Q: What surface of the target does this minibinder cover? The target is a transamidase GatB domain protein from the Terrabacteria group.

Target sequence: MSLADQISDDLKTSMKARDTIRTATLRQVLAGIKNLRVQEGRGGTDVTDEEVTEILTREAKKRRESIETYTQHGRDELAAKEQAELAVIEDYLPEQMGADEIRAIVTEVVAATGASQPGDLGKVMGQLMPRVKGKADGKLVNRIVREQLGA

Starting binder: MSLPDELLVAYINELRTIRTMARHARSAVERQAVLEQATELVDIGKVHARRYEDDPEQADLVAELRRKVRRASRLLRRLEREAQ

Modelled complex:
């Protein structure tokens, strides 16, 4: 069973359970999958699990950005709604790395690249991205790298 | 009207009021209050537009919200320069 089929089945389950947050969240994810299916230039092959994971990652990022902005401006009710939706999406994604885990990888990459100053940021990020993509908050990663390079 | 429609319409309306507030602000205190509220509305408006950008049922409202955000952003930049 593909990830897309699993999400579709989970939507049906959430509707029967009257889980309004889960239902609304999964509908939006499935709308993104449907848009991808109808894009020009695709063959007869359905969407892949990797493509669905990319959609989930993008939807999660939108909600993290919303949470940050709503919290910054004291809109706690809106932030809480987005947090609940984010939790639904994260159930389908690999476990996210915490700050200590990211810091350990950054230390290793900085040592391996010989990076020592803020101008080396691009070099570090280039080696780092394959190891953290889809598993870590990009803002947190960038902050930790800058801290280690003296920025 | 659905809940997302109501939220988008509400923010379009709030962004429309920024110009009136700026026109009526006469003191430094009043202008600072307008600047702070406009900053909040522009930031939230951008996030709202991005949040619903992939929902075809909301496309017209998202487009209108983006238009209001762009107009408000230009006014905000002008207010920021004049406060310097």
């Amino acid at each position: 069973m593909s990830l897309a089929d699993q999400i579709s089945d989970d939507l049906k389950t959430s509707m029967k359970a009257r889980d309004t947050i889960r239902t609304a969240t999964l509908r939006q994810v499935l709308a993104g999958i449907k848009n991808l299916r109808v894009q020009e230039g695709r063959g007869g092959t359905d969407v892949t699990d990797e493509e669905v994971t990319e959609i989930l990652t993008r939807e999660a990022k939108k909600r993290r950005e919303s949470i940050e902005t709503y919290t910054q401006h004291g809109r706690d009710e809106l932030a809480a709604k987005e947090q609940a939706e984010l939790a639904v999406i994260e159930d389908y994604l690999p476990e996210q790395m915490g700050a200590d885990e990211i810091r350990a990888i950054v230390t290793e990459v900085v040592a391996a690249t010989g990076a020592s100053q803020p101008g080396d940021l691009g070099k570090v990020m280039g080696q780092l991205m394959p190891r953290v993509k889809g598993k870590a908050d990009g803002k947190l990663v960038n902050r930790i790298v800058r801290e280690q390079l003296g920025a | 009207m659905s809940l997302p429609d109501e939220l988008l319409v509400a923010y379009i309306n709030e962004l429309r009021t920024i110009r009136t507030m700026a026109r009526h602000a006469r003191s430094a205190v009043e202008r600072q209050a307008v600047l702070e509220q406009a900053t909040e509305l522009v930031d939230i408006g951008k996030v709202h537009a991005r949040r619903y950008e992939d929902d075809p049922e909301q496309a017209d409202l998202v487009a209108e919200l983006r238009r209001k955000v762009r107009r408000a952003s230009r006014l905000l930049r002008r207010l920021e320069r004049e406060a310097q």

A: It covers a mostly helical face, with charged residues such as Arg58, Lys62, Glu82 and Glu85 alongside the rings of Tyr70 and His73. The binder meets it mainly through its second helix and the following loop. All structures and outcomes here come from computation, with no laboratory measurement.

Q: Each trial makes a substitution in the parent, the best binder so far. What does Arg51→Ser do?

A: Arg51, in the second helix, forms salt bridges with the target's Glu82 and Glu85 and a hydrogen bond to Gln28. The variant ranks far lower, with no reliable binding pose. Serine probably lacks the reach and charge to hold those glutamates.

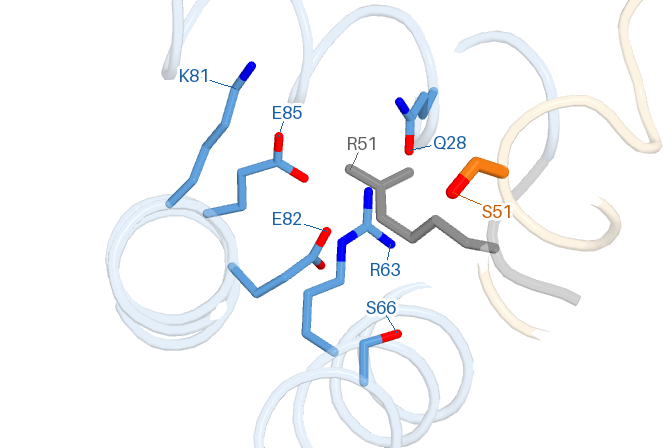
Arg51→Ser near the target's Gln28, Glu82 and Glu85, with the old side chain gray, the new one orange and target residues blue. Dashes in these pictures mark polar contacts in a single prediction; the text goes by what most predictions agree on, which may be fewer bonds.

Q: What about Asp43→Glu?

A: Asp43, on the same helix, hydrogen-bonds to the target's His73. Lengthening it is predicted to be harmful. The bond survives and contacts appear elsewhere, so the interactions offer no clear explanation.

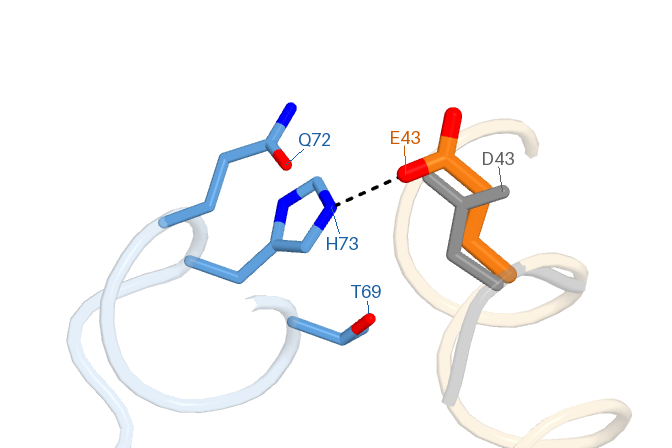
Asp43→Glu beside the target's Thr69, Gln72 and His73.

Q: And Gln37→Ala?

A: Gln37, also in the second helix, has no lasting contact with the target. The substitution is predicted to be harmless but is not kept. Alanine makes no steady contact either, which likely explains the tie despite some shifts elsewhere.

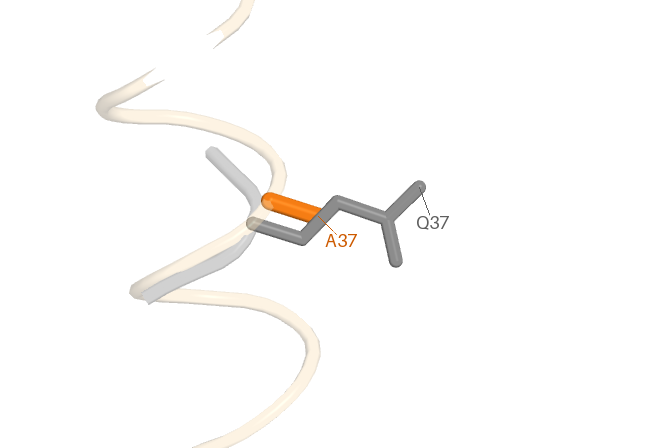
Gln37→Ala, with no target residue near enough to be drawn.

Q: How does Arg51→Tyr fare?

A: It replaces the arginine paired with the target's Glu82 and Glu85. The result is a much poorer predicted binder, whose placement is uncertain. Tyrosine is large but neutral, so size apparently cannot replace the charge.

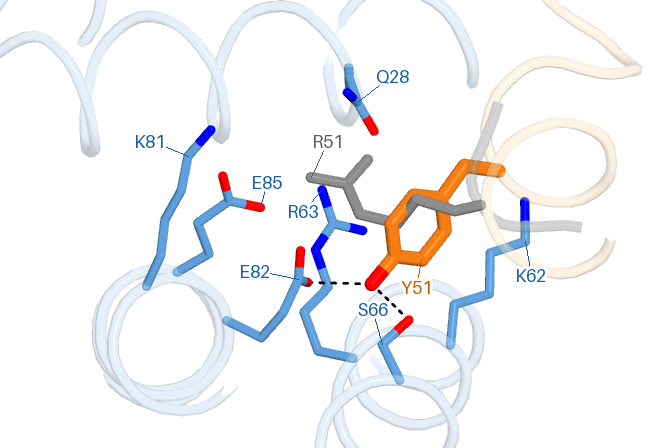
Arg51→Tyr among the target's Gln28, Arg63, Glu82 and Glu85.

Q: What happens with Tyr11→Gly?

A: Tyr11, in the first helix, hydrogen-bonds to Arg75 in a target loop. Removing the side chain is predicted to be helpful, and this variant becomes the parent. Glycine has no steady target contact, so the gain is hard to explain. The binder's Glu40 now pairs with Arg75, perhaps more easily without the ring nearby.

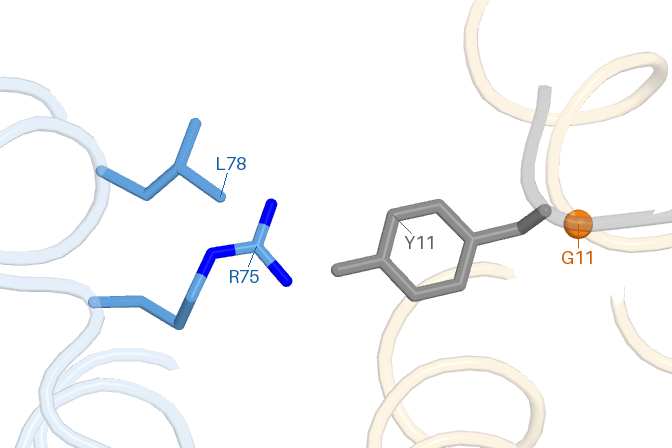
Tyr11→Gly near the target's Arg75 and Leu78.

Q: On that parent, what does Asp43→Thr do?

A: Here Asp43 both hydrogen-bonds to the target's His73 and rests against it. Threonine ranks much lower. It only grazes Thr69 and His73, suggesting that a neutral, branched side chain is a poor partner for the histidine.

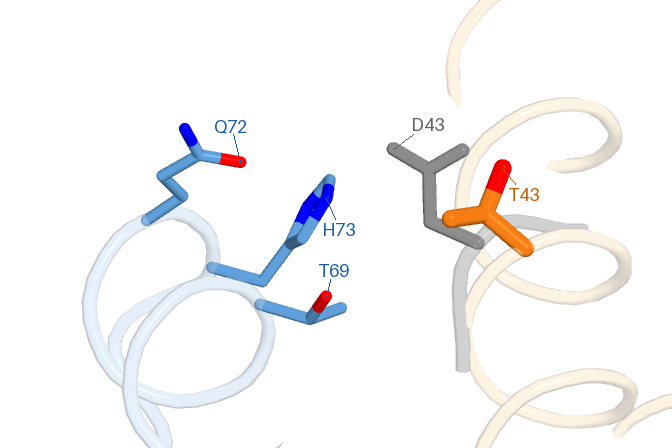
Asp43→Thr beside the target's Thr69 and His73.

Q: What of Asp54→Thr?

A: Asp54, in the loop after the second helix, forms salt bridges with the target's Arg58 and Lys62 and a backbone hydrogen bond with Asn35. The variant is a poorer predicted binder. Threonine just brushes Asn35 and Lys62, and the missing negative charge is the likely cost.

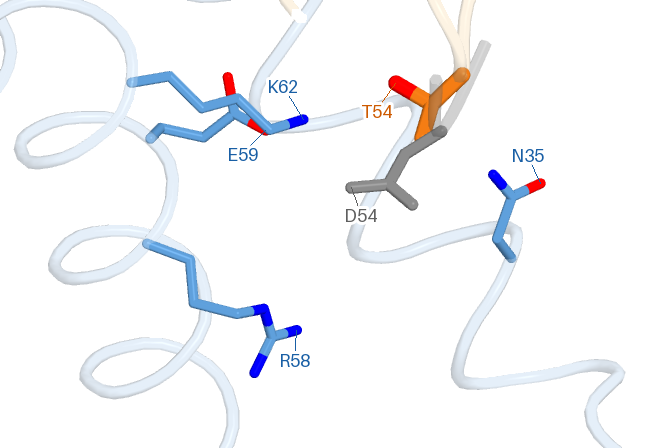
Asp54→Thr near the target's Asn35, Arg58 and Lys62.

Q: And Asp54→Ser?

A: This removes the same partner of the target's Arg58 and Lys62, and is predicted to be very harmful. Serine also makes only faint contact and cannot form salt bridges. Why it fares worse than threonine is unclear.

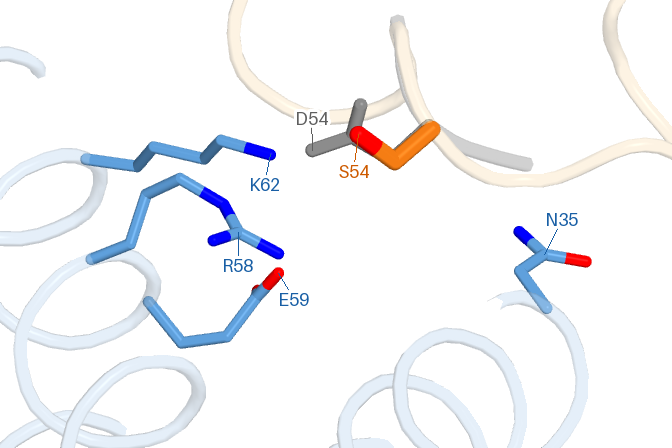
Asp54→Ser near the target's Asn35, Arg58 and Lys62.

Q: How does Asp43→Glu behave now that the parent carries Gly11?

A: The aspartate lies against the target's His73 and hydrogen-bonds to it. Glutamate again ranks lower. It keeps the bond but loses the packing, so the shorter acid probably fits the spacing better.

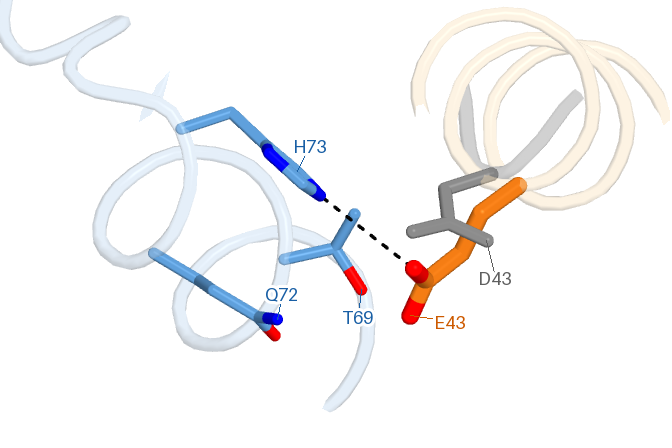
Asp43→Glu beside the target's Thr69, Gln72 and His73.

Q: What does Glu40→His do?

A: Glu40, in the second helix, touches the target's His73 and forms a salt bridge with Arg75. The substitution is predicted to be harmful. Histidine still touches His73 and adds a hydrogen bond there, but that apparently does not repay the lost pairing with Arg75.

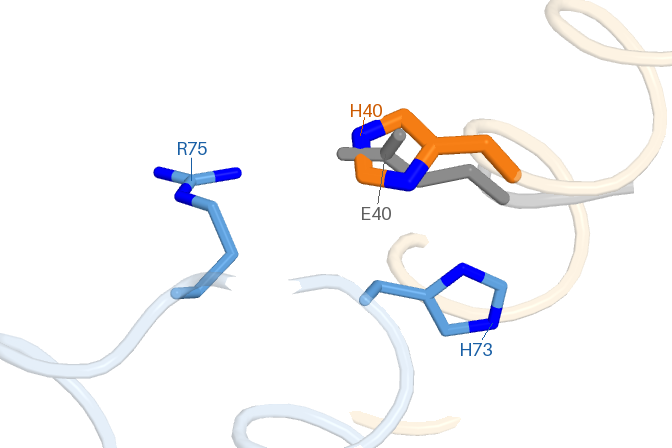
Glu40→His next to the target's His73 and Arg75.

Q: What about Val47→His?

A: Val47, midway along the binding stretch of that helix, sits against the target's Ser66 and Thr69. Histidine makes a far poorer predicted binder. It hydrogen-bonds to Ser66 and reaches Tyr70, but the binder loses its links to Gln28, Asn35 and Arg58. A bulky, polar ring may unsettle the helix's seating.

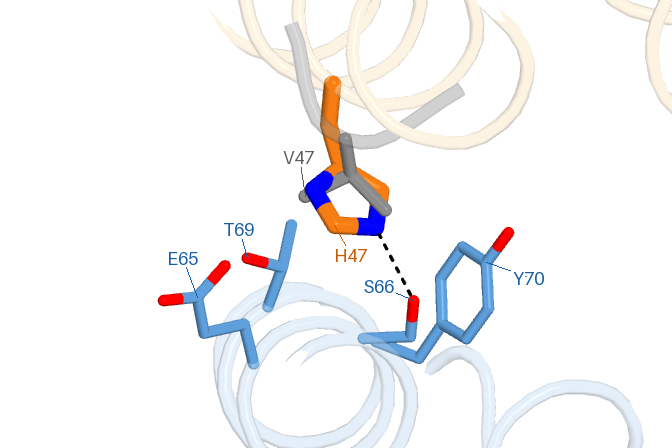
Val47→His against the target's Ser66, Thr69 and Tyr70.

Q: And Val47→Thr?

A: This swaps a methyl for a hydroxyl in the side chain facing the target's Ser66 and Thr69. It ranks far lower, and no dependable pose emerges. Since threonine is about valine's size, the position seems to need nonpolar character, even against polar neighbors.

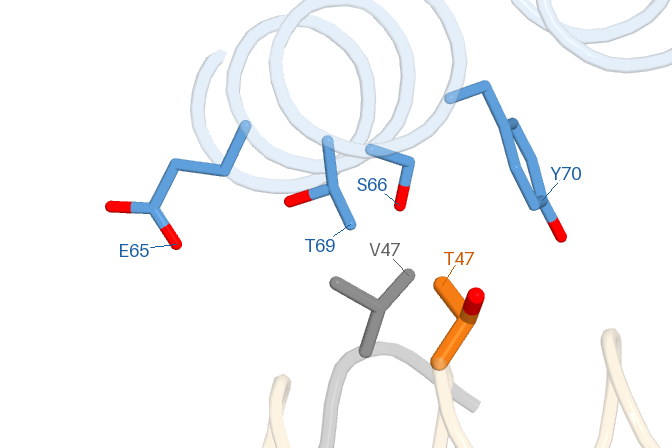
Val47→Thr with the target's Ser66, Thr69 and Tyr70.

Q: How does Arg50→Tyr fare?

A: Arg50, late in the second helix, forms a salt bridge with the target's Glu65. Tyrosine is predicted to be very helpful and joins Gly11 in the parent. It lies against Lys62 and Glu65, while the binder's Val47 gains contact with Glu65, Arg51 with Lys62, and Leu7 with Leu78. The ring probably covers the hydrocarbon stems of those charged residues, and it removes a positive charge near Lys62.

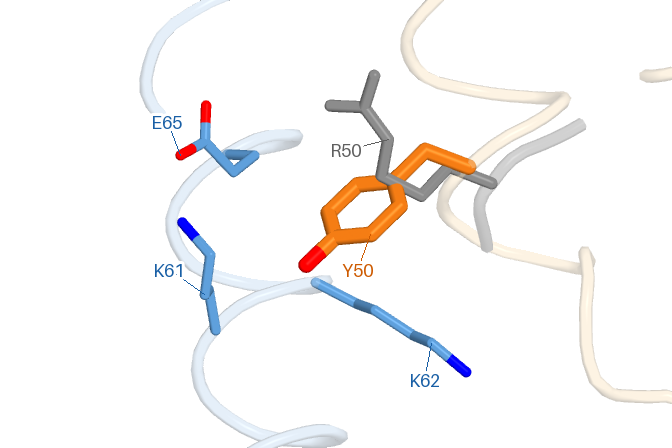
Arg50→Tyr beside the target's Lys61, Lys62 and Glu65.

Q: From there, what does Arg51→Leu do?

A: Arg51 still engages the target's Gln28, Glu82 and Glu85, and also leans on Lys62 and Arg63. Leucine is predicted to be severely harmful, leaving no trustworthy pose. As with serine and tyrosine, losing the long, positive side chain seems decisive, even with the target's like-charged Arg63 close by.

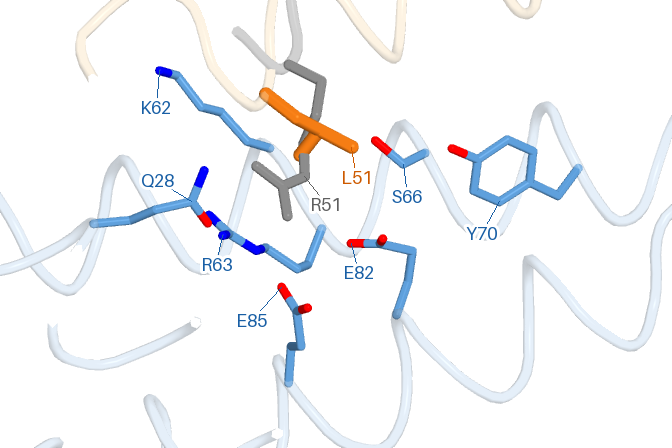
Arg51→Leu among the target's Gln28, Lys62, Arg63, Glu82 and Glu85.

Q: What happens with Asp54→Asn?

A: Asp54 pairs with the target's Arg58 and Lys62, though it also sits near the negative Glu59. Asparagine ranks lower. It has nearly the same shape yet hardly contacts Asn35, Arg58 or Lys62, which points to charge as what matters.

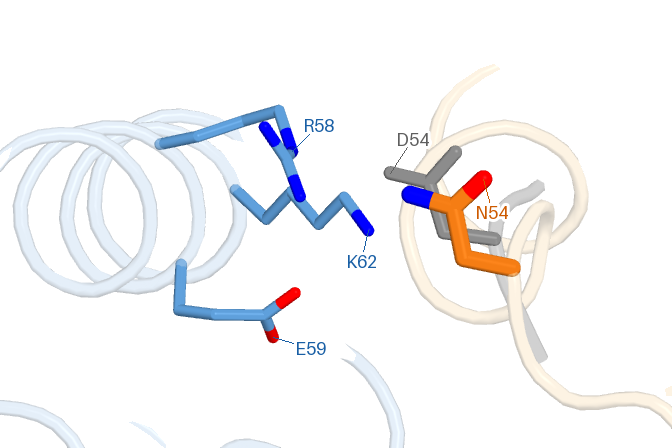
Asp54→Asn near the target's Arg58, Glu59 and Lys62.

Q: And Asp55→Arg?

A: Asp55, in the same loop, only skims the target's Gln28. Reversing its charge is predicted to be harmless, and the parent stays as it is. Arginine rests on Gln28 and hydrogen-bonds to it, but such a contact at the edge seems to add little.

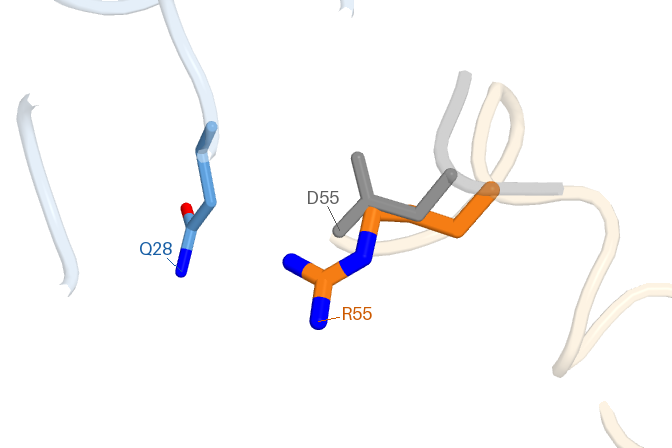
Asp55→Arg beside the target's Gln28.

Q: What does Tyr50→Phe do?

A: Tyr50 lies against the target's Lys62 and Glu65. Phenylalanine ranks about level, so tyrosine stays. The new ring keeps that packing and also touches Lys61, suggesting that the ring matters and the hydroxyl is dispensable.

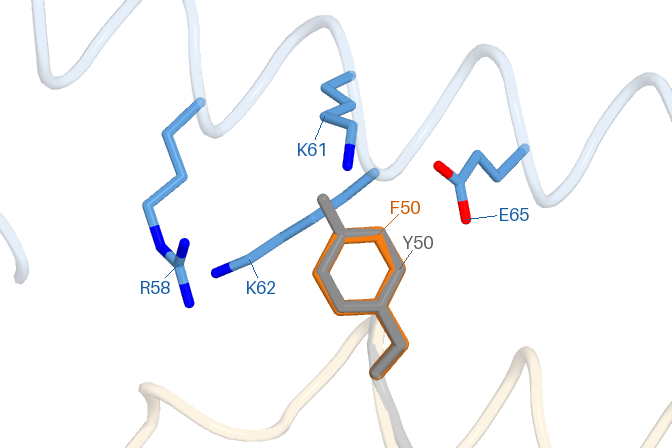
Tyr50→Phe beside the target's Lys61, Lys62 and Glu65.

Q: Which design comes out best?

A: The one carrying Tyr11→Gly + Arg50→Tyr. It ranks far higher than the start, and its interface is predicted with confidence.

Final binder: MSLPDELLVAGINELRTIRTMARHARSAVERQAVLEQATELVDIGKVHAYRYEDDPEQADLVAELRRKVRRASRLLRRLEREAQ

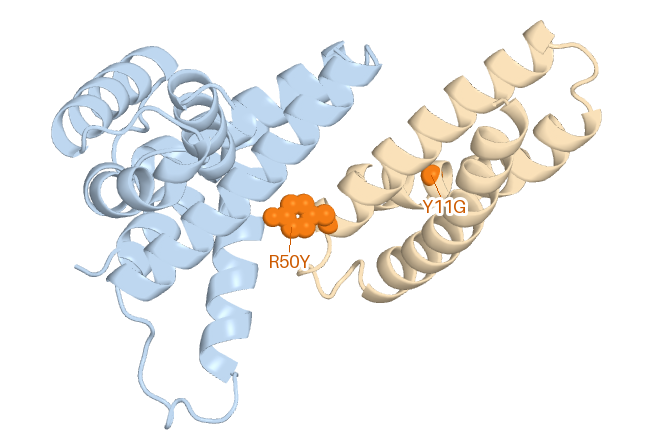
The final complex, with the target pale blue, the binder pale orange and the side chains that differ from the start as orange spheres.

Q: What does this target want from a binder?

A: The predictions favor a helix and loop with well-placed charges around a compact nonpolar contact. On the binder, that means arginine at 51 for the target's Glu82 and Glu85, aspartate at 54 for Arg58 and Lys62, glutamate at 40 for Arg75, and aspartate at 43 for His73. They favor valine at 47 against Ser66 and Thr69, and an aromatic ring at 50 over Lys62 and Glu65. Glycine is preferred to tyrosine at 11, while 37 and 55 tolerate the substitutions tried. The binder's Ile44 and His48 contact the target's Tyr70 but remain untested.

The predictions argue against neutralizing 40, 43, 51 or 54, lengthening the acid at 43, or putting a polar side chain at 47, even when the replacement brings a new hydrogen bond.